# Reading a minibinder interface on CheW

The target is CheW from Clostridia, an adaptor protein of bacterial chemotaxis, and the sequence used here may cover just one domain.

Target sequence: MADYQYVVFKLGDGWYAGNIMNIREIVKPMAITPVPNNPPFIEGVIKLRGEVIPVLDLKKRFKLGTYDENSQHTRFIIAEVDYKPIAFIVDEVREVLRLEDKDIGPIPDVVAIGKEYITGTAENNGRLVILLDMAKILTVDEREVLAAIS

The starting binder is a helical miniprotein of 73 residues: DTEELFYKVYRVLYYLKRSNNPKNKEIYNILKALLPRLEELDDDDDDDDDIERIIKLFYMAKLRYYIEKIEKQ

Predicted structure:
Amino acid sequence: MADYQYVVFKLGDGWYAGNIMNIREIVKPMAITPVPNNPPFIEGVIKLRGEVIPVLDLKKRFKLGTYDENSQHTRFIIAEVDYKPIAFIVDEVREVLRLEDKDIGPIPDVVAIGKEYITGTAENNGRLVILLDMAKILTVDEREVLAAIS
Amino acid sequence: DTEELFYKVYRVLYYLKRSNNPKNKEIYNILKALLPRLEELDDDDDDDDDIERIIKLFYMAKLRYYIEKIEKQ
Repeated sequence: MADYQYVVFKLGDGWYAGNIMNIREIVKPMAITPVPNNPPFIEGVIKLRGEVIPVLDLKKRFKLGTYDENSQHTRFIIAEVDYKPIAFIVDEVREVLRLEDKDIGPIPDVVAIGKEYITGTAENNGRLVILLDMAKILTVDEREVLAAIS
Repeated sequence: DTEELFYKVYRVLYYLKRSNNPKNKEIYNILKALLPRLEELDDDDDDDDDIERIIKLFYMAKLRYYIEKIEKQ
């Protein structure tokens, strides 16, 4: 039986998870530098060990508000998207969760329409966790815009 | 056990360094990038933060995944 491991994180009052195989690292927030003609879907860039990494506020993208710059719980999840790093701002990292296929539940139809990045649901400690394919959070067009910036 | 995991990672890195298999070279580079992240967190003994402990578990899970993948070859 296949099993999978996820990093569970919080955005507002909701709980989400990304597969650890799509995540390079998890770091404390760094100063974000806006770029000339900054695309509206990113906050700017950070520089990490010589790599310039675009930063996307997931809370803002999901229309749940914006991240709190002063929170000690805020983390950047550096994900691998098309062999390139993207940093996603999350409110808090909560858990590493191991799931088997049988533990992954269906996506309610009302939630799933038009959201290819939602891959399933799980229950953890009485809470619903929405499973995300972090590589699909950005649209093809958005990934092309980011490729033109570097 | 963290010390046992470090020992296994070092052994696997030694093995992978000599491999001509492109997939093994990719795994070598991944492990080389991950190991210092865990080492940095493990050395910070003023960290009683539950969040940092979760991040340590994340790195350990990734390291174990790749170690097991190599051991099954």

The site is built largely from strands of the target, including Gln5, Val7, Arg24 to Ile26, Arg75 and Glu92 to Val96. Around these lie Ile20 and Met21 in a helix, and loop residues Ile23, Lys28, Arg49 and His73. The binder approaches mainly with its fourth helix.

Every structure and binding outcome here comes from computation, and none from experiment. Each candidate is built from the best design so far, called the parent, and compared with it.

## Helix 4 and binder position 37

With Arg37→Gln and Tyr65→Trp installed, the first candidate is predicted to be an inferior binder. In the parent, Arg37 on helix 2 sits near the target's Arg49, a like charge, while Tyr65 on helix 4 rests against the target's Met21. Removing a repulsion and enlarging an aromatic ring both sound reasonable, but the candidate cannot be placed reliably on the target. Neither edit is kept.

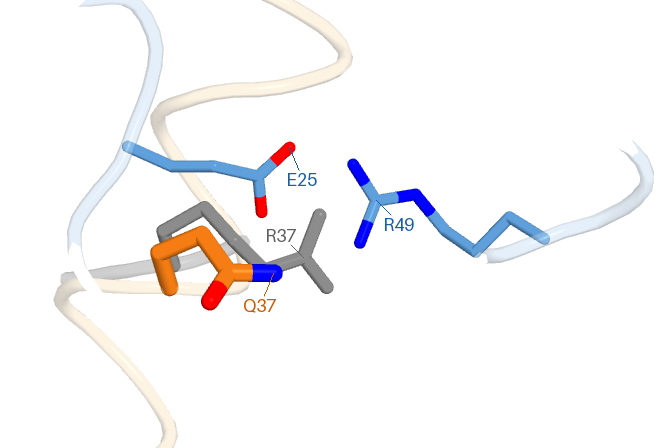
Arg37→Gln near the target's Glu25 and Arg49, with the old side chain in gray, the new one in orange and target residues in blue. Each close-up shows one of several predicted models, with close polar atoms joined by dashes; the text counts only contacts that most of the models share.

Under Arg37→Lys, Ile54→Phe, Lys62→Arg and Tyr66→His, predicted affinity moves downward. The parent's Ile54 lies along target residues Val93 to Glu95, and its Tyr66 touches Met21. Its Lys62 hydrogen-bonds to the backbone of the target's Ile20 and Ile23. A phenyl ring or a broad guanidinium group might fit these spots poorly, but with no trustworthy model of the complex, that is a guess. The parent stays.

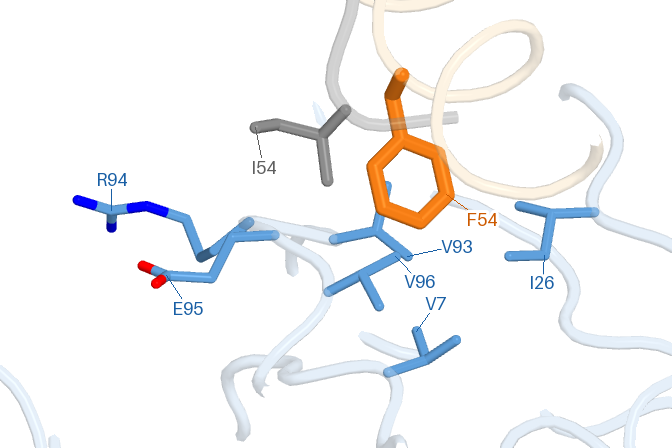
Ile54→Phe among the target's Val7, Ile26 and Val93 to Val96.

Assuming the binder acquires Leu57→Trp, Tyr59→Pro, Ala61→Ser and Tyr66→Phe, the complex is expected to be much less stable. In the parent, Leu57 meets the target's Val96, and Ala61 just grazes Gln5 and Ile20. Tyr59 lies against the target's Glu25 and hydrogen-bonds to the backbone of Ile26. No dependable binding mode emerges for the candidate, which is dropped. Proline in the middle of the main binding helix is a natural suspect, since it interrupts helical hydrogen bonding, though it is not tested alone.

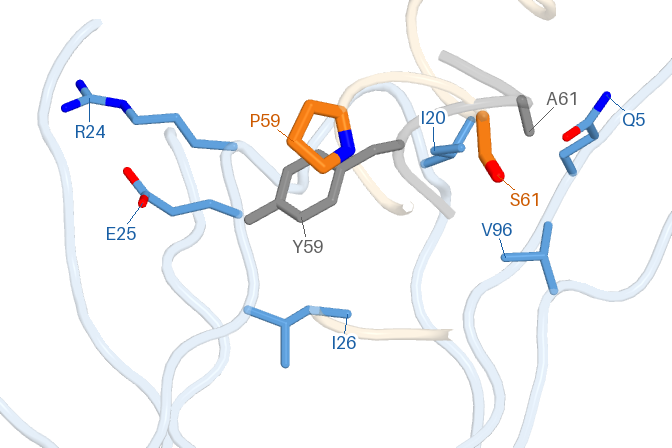
Tyr59→Pro and Ala61→Ser, shown with the target's Gln5, Ile20, Arg24 to Ile26 and Val96.

The predicted outcome of Tyr59→Asn alone is a loss of binding to the target. Asparagine can form hydrogen bonds, but it is probably too short to cover the target's Glu25 or reach Ile26 as tyrosine does, and it is a poor helix former. Where this candidate would sit is uncertain, and the parent keeps Tyr59.

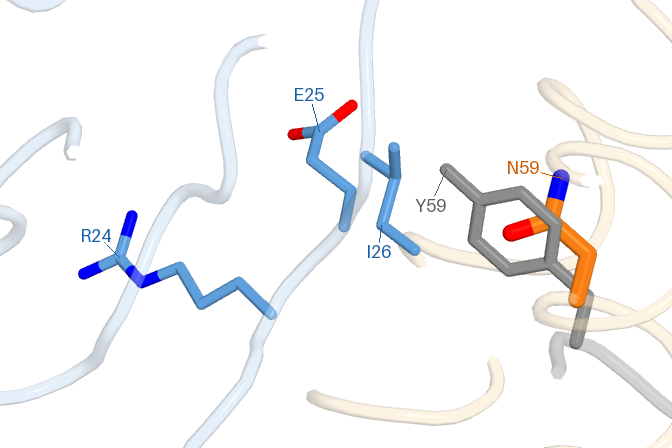
Tyr59→Asn beside the target's Arg24, Glu25 and Ile26.

Predicted affinity for the target after Arg37→Gln on its own: reduced. This edit is therefore harmful even without the tryptophan that accompanied it earlier. The only contact noted for the parent's Arg37 is its apparently unfavorable approach to the target's Arg49, and the candidate gives no reliable complex, so the contacts do not explain the result. Arg37 stays.

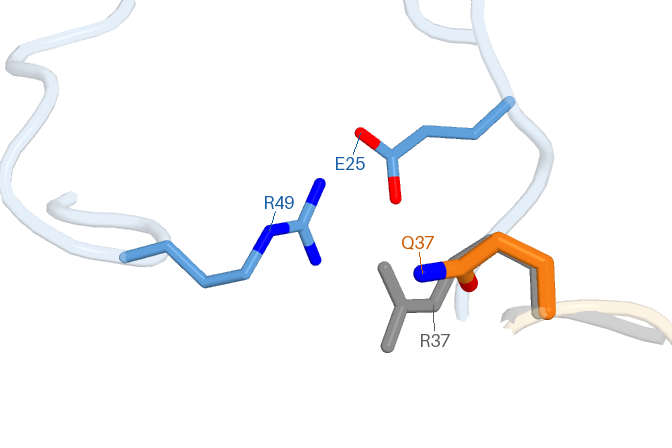
Arg37→Gln as a single edit, with the target's Glu25 and Arg49.

The variant carrying Ile51→Tyr, Ile55→Leu, Phe58→Tyr and Lys62→Ile is predicted to be far less able to bind. In the parent, Ile51 touches the target's His73, Arg75 and Glu92, and Ile55 leans on Ile26. Phe58 nestles among the target's Val7, Ile20, Ile23, Glu25 and Ile26. Tyrosine would bring a hydroxyl into that mostly greasy patch, and isoleucine cannot make the backbone hydrogen bonds of Lys62. Either could matter, but the candidate's placement is unreliable and the blame cannot be divided. The set is discarded.

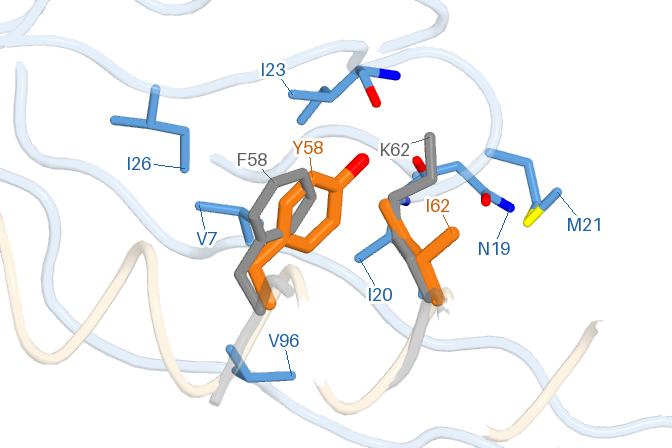
Phe58→Tyr and Lys62→Ile, with the variant laid onto the parent's pose near the target's Val7, Ile20, Met21, Ile23 and Ile26.

With Tyr59→Leu installed, the binder is modelled as roughly equivalent to the parent. Leu59 makes no consistent contact with the target, and the binder seems to shift. Its Ile51 leaves the target's His73, Ile55 leaves Ile26, and Arg37 moves away from Arg49. In exchange, the binder's Tyr7 meets Arg49, and its Lys17 and Arg18 form salt bridges with the target's Glu80. These new contacts may offset the losses, and leucine may support the helix better than asparagine does. With no clear gain, Tyr59 remains.

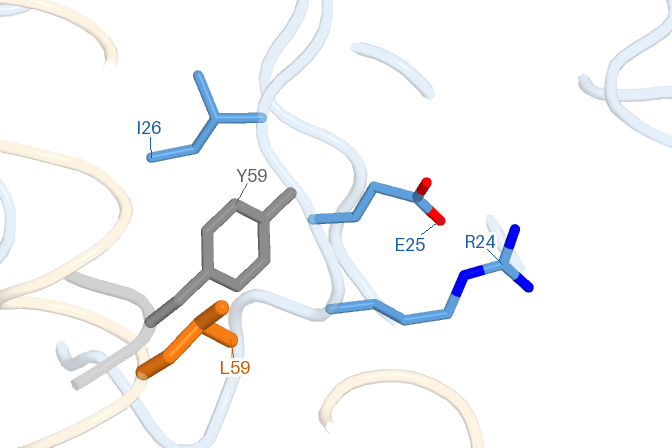
Tyr59→Leu next to the target's Arg24, Glu25 and Ile26.

## The strand-facing positions and the supporting helices

Under Tyr14→Arg and Ile54→Val, computed affinity moves upward. Binder position 14, on helix 1, has no lasting contact with the target before or after. Val54 lies along the target's Val93, Arg94 and Glu95 just as isoleucine does, with one carbon fewer. The smaller side chain may sit more easily against the strand, or the arginine may help the binder itself, but the contacts cannot distinguish these ideas. Both edits pass into the new parent.

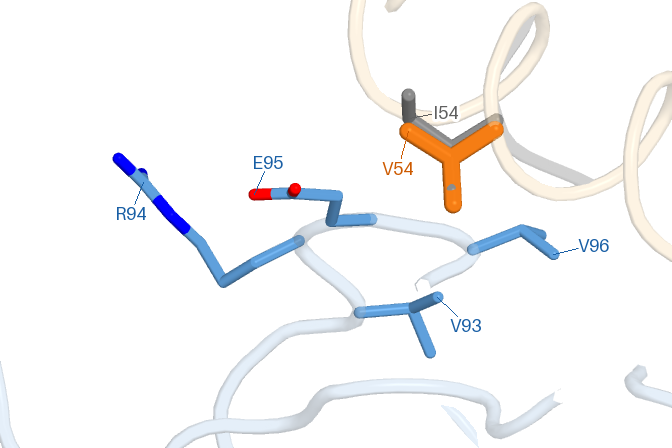
Ile54→Val against the target strand from Val93 to Val96.

Assuming the binder acquires Ile55→Leu and Tyr59→Asn, the predicted complex is much less stable. Both parent residues engage the target's Ile26, Ile55 through nonpolar contact and Tyr59 through a hydrogen bond to its backbone. The candidate has no convincing docked position and is rejected. The drop exceeds that for Tyr59→Asn alone, which suggests that the shape of Ile55 matters, although the two comparisons use different parents.

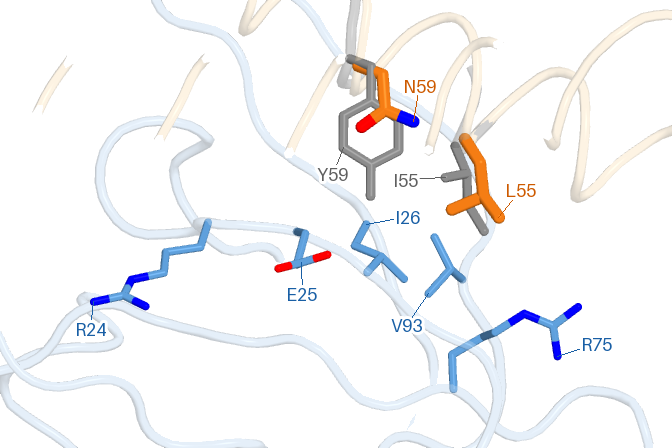
Ile55→Leu and Tyr59→Asn with the target's Arg24 to Ile26, Arg75 and Val93.

The expected outcome of Arg37→Glu, Asp48→His, Phe58→Met and Tyr65→Phe is a large loss of binding. Glutamate might seem a good partner for the target's Arg49, but any benefit is hidden in this group, which yields no credible complex. Flexible methionine may fill the hydrophobic patch less well than Phe58, and Tyr65 loses its hydroxyl beside the target's Met21. The binder's Asp48 has no regular target contact in this parent. None of the edits is retained.

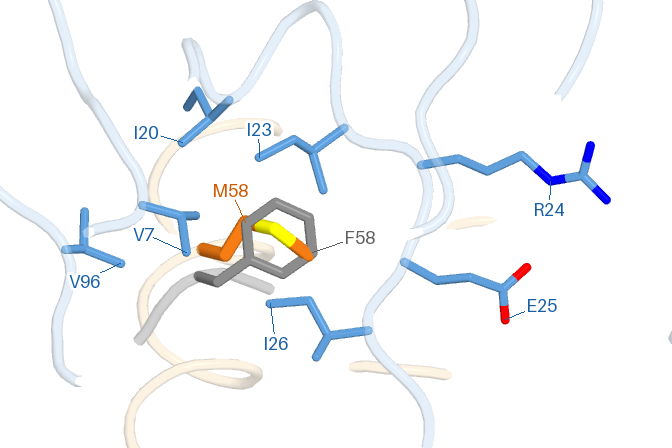
Phe58→Met among the target's Val7, Ile20, Ile23 to Ile26 and Val96.

Computed affinity for the target after Pro36→Gly: improved. Neither residue holds a contact with the target, so the effect is presumably indirect. The position lies in the binder's helix 2, right before Arg37. Glycine is no great helix former, but it restores a backbone NH and may relieve a kink imposed by proline. Gly36 joins the parent.

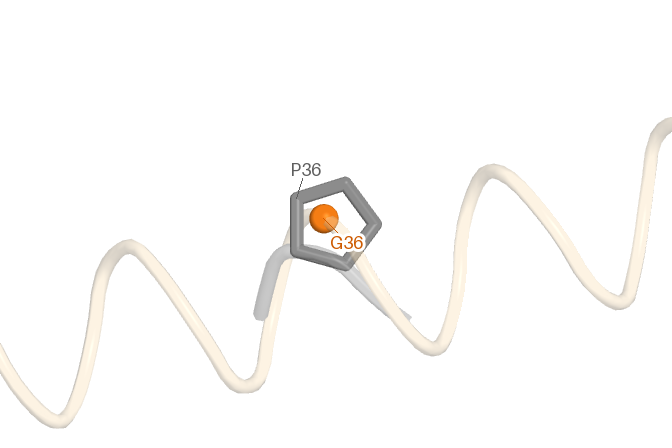
Pro36→Gly, with no target residue close enough to be drawn.

The Ile51→Gln variant is predicted to be better able to bind the target. In the current parent, Ile51 touches only the target's His73. Gln51 hydrogen-bonds to the backbone of His73 and Val93 while fitting against Arg75, Glu92 and Val93. This corner of the target is polar, and an amide that can both donate and accept hydrogen bonds plausibly suits it better than a hydrocarbon. The binder's Leu57 loses its hold on the target's Val96, but the edit is carried forward.

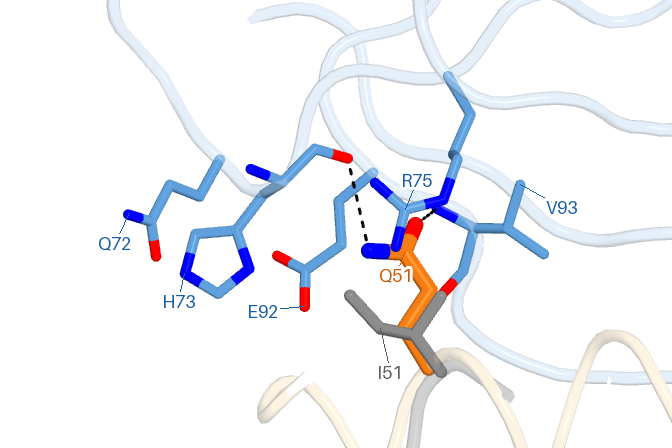
Ile51→Gln with the target's Gln72, His73, Arg75, Glu92 and Val93.

With Val54→Thr installed, the binder is expected to be about equivalent. In this parent, Val54 touches the target's Arg94 and Glu95. Threonine, which has nearly the same shape, keeps those contacts, reaches Val93 and hydrogen-bonds to the backbone of Arg94. Meanwhile, a salt bridge from the binder's Glu40 to the target's Arg49 disappears. That loss, or the cost of taking a hydroxyl out of water, may cancel the new bond. Val54 stays.

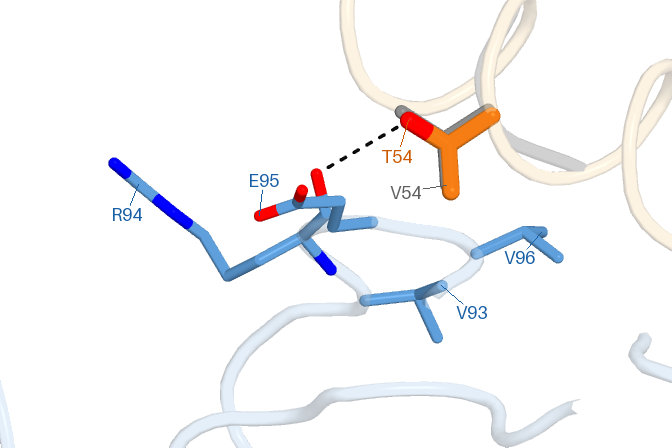
Val54→Thr alongside the target's Val93 to Val96.

## The loops, the acidic stretch and the interface rim

Under Ser19→Thr, predicted affinity hardly moves. This binder loop position makes no persistent contact with the target in either form, so an extra methyl group has little to act on. The parent is unchanged.

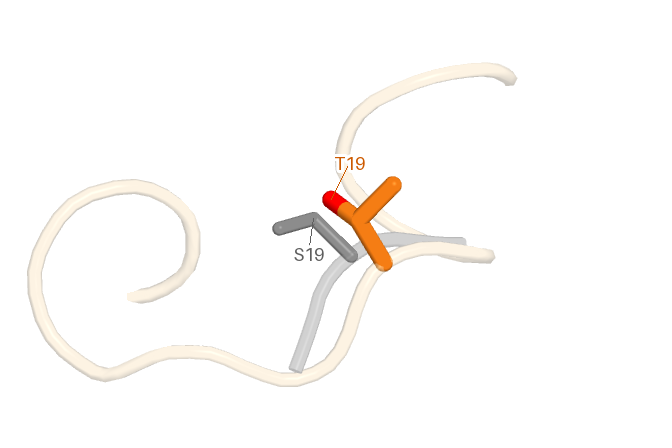
Ser19→Thr, with no target residue near enough to show.

Assuming the binder acquires Asp48→Ala, the modelled complex is about as stable as before. In the current parent, Asp48 on helix 3 hydrogen-bonds to the target's His73. Alanine gives up that bond, and the salt bridge between binder Glu40 and target Arg49 also goes. These peripheral interactions seem to be worth little, perhaps because water competes for them. The edit is not adopted.

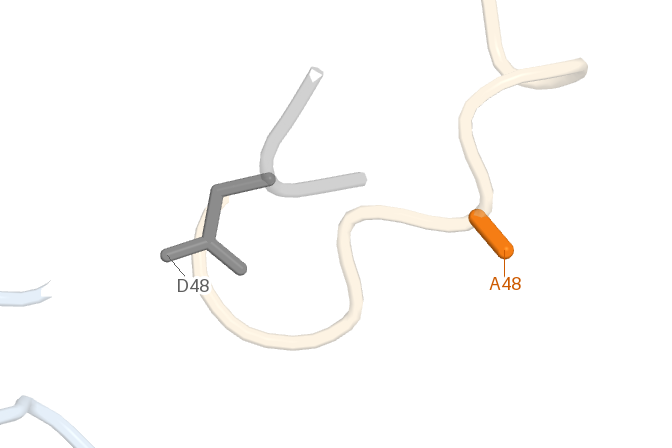
Asp48→Ala, with the old binder laid onto the new pose and no target residue in drawing range.

The computed outcome of Asp46→Ile, Asp50→Pro, Leu57→Lys and Glu68→Lys is a gain in binding. The parent's Leu57 only brushes the target's Val96. Lys57 lies against that valine, hydrogen-bonds to its backbone and forms a salt bridge with Glu95, using both its long carbon chain and its charged tip. The other edited positions stay clear of the target, and Pro50 sits at the start of helix 4, where proline is usually comfortable. Salt bridges also appear from binder Asp45 to target Lys28, and from binder Asp49 to target Arg75. Lys57 offers the most direct explanation, but it is not tested alone, and all four edits enter the parent together.

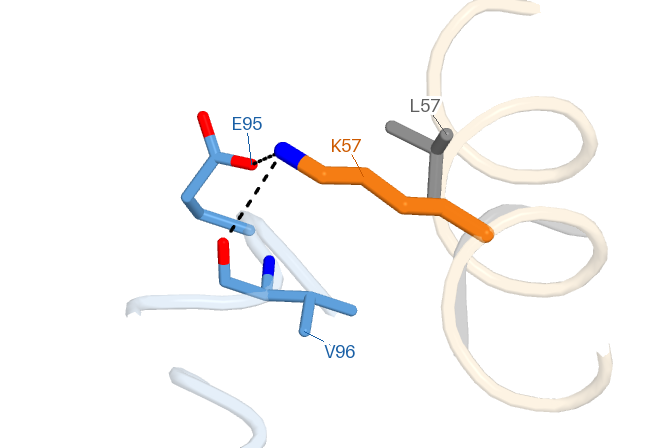
Leu57→Lys beside the target's Glu95 and Val96.

Predicted affinity for the target after Leu41→Ser: reduced. This binder loop residue has no stable target contact in either version, yet its neighbors rearrange. The binder's Arg37 leaves the target's Arg49 and pairs with Glu25, which also brings it near the like-charged Arg24. The salt bridge from binder Asp45 to target Lys28 is lost. Leucine may help hold this part of the binder in shape, and it is retained.

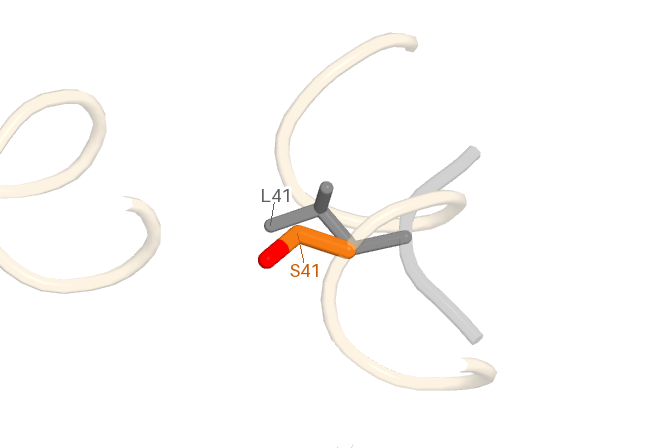
Leu41→Ser, with no target residue close enough to appear.

## The resulting complex

The best design overall carries Tyr14→Arg, Pro36→Gly, Asp46→Ile, Asp50→Pro, Ile51→Gln, Ile54→Val, Leu57→Lys and Glu68→Lys. It is predicted to bind far better than the starting design, and its interface is modelled with confidence.

Final sequence: DTEELFYKVYRVLRYLKRSNNPKNKEIYNILKALLGRLEELDDDDIDDDPQERVIKKFYMAKLRYYIKKIEKQ

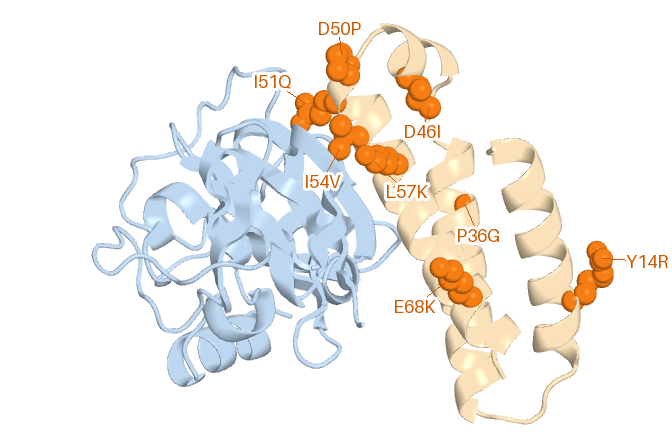
The whole final complex, with the target in pale blue, the binder in pale orange and side chains that differ from the start as orange spheres.

## What CheW wants from a binder

The predictions favor a helix with a hydrophobic center. Binder Phe58 occupies the patch around the target's Val7, Ile20, Ile23 and Ile26, Ile55 adjoins Ile26, and Tyr65 and Tyr66 cover Met21. These positions are only edited in groups, so their individual importance is inferred. Tyrosine suits binder position 59, though leucine is tolerated with altered contacts.

Around that center, the models favor polar side chains long enough to reach the target's backbone: Gln51 to His73 and Val93, Lys57 to Val96, and Lys62 to Ile20 and Ile23. Binder position 54 accommodates a small branched residue, valine or threonine. At the rim, Lys57 complements the target's Glu95, Asp45 pairs with Lys28, and Asp49 and Glu52 pair with Arg75.

Away from the binding helix, the predictions prefer glycine to proline at binder position 36. They argue against asparagine at 59, glutamine at 37 and serine at 41, and, less directly, against proline in the middle of helix 4 or several simultaneous changes to the hydrophobic center.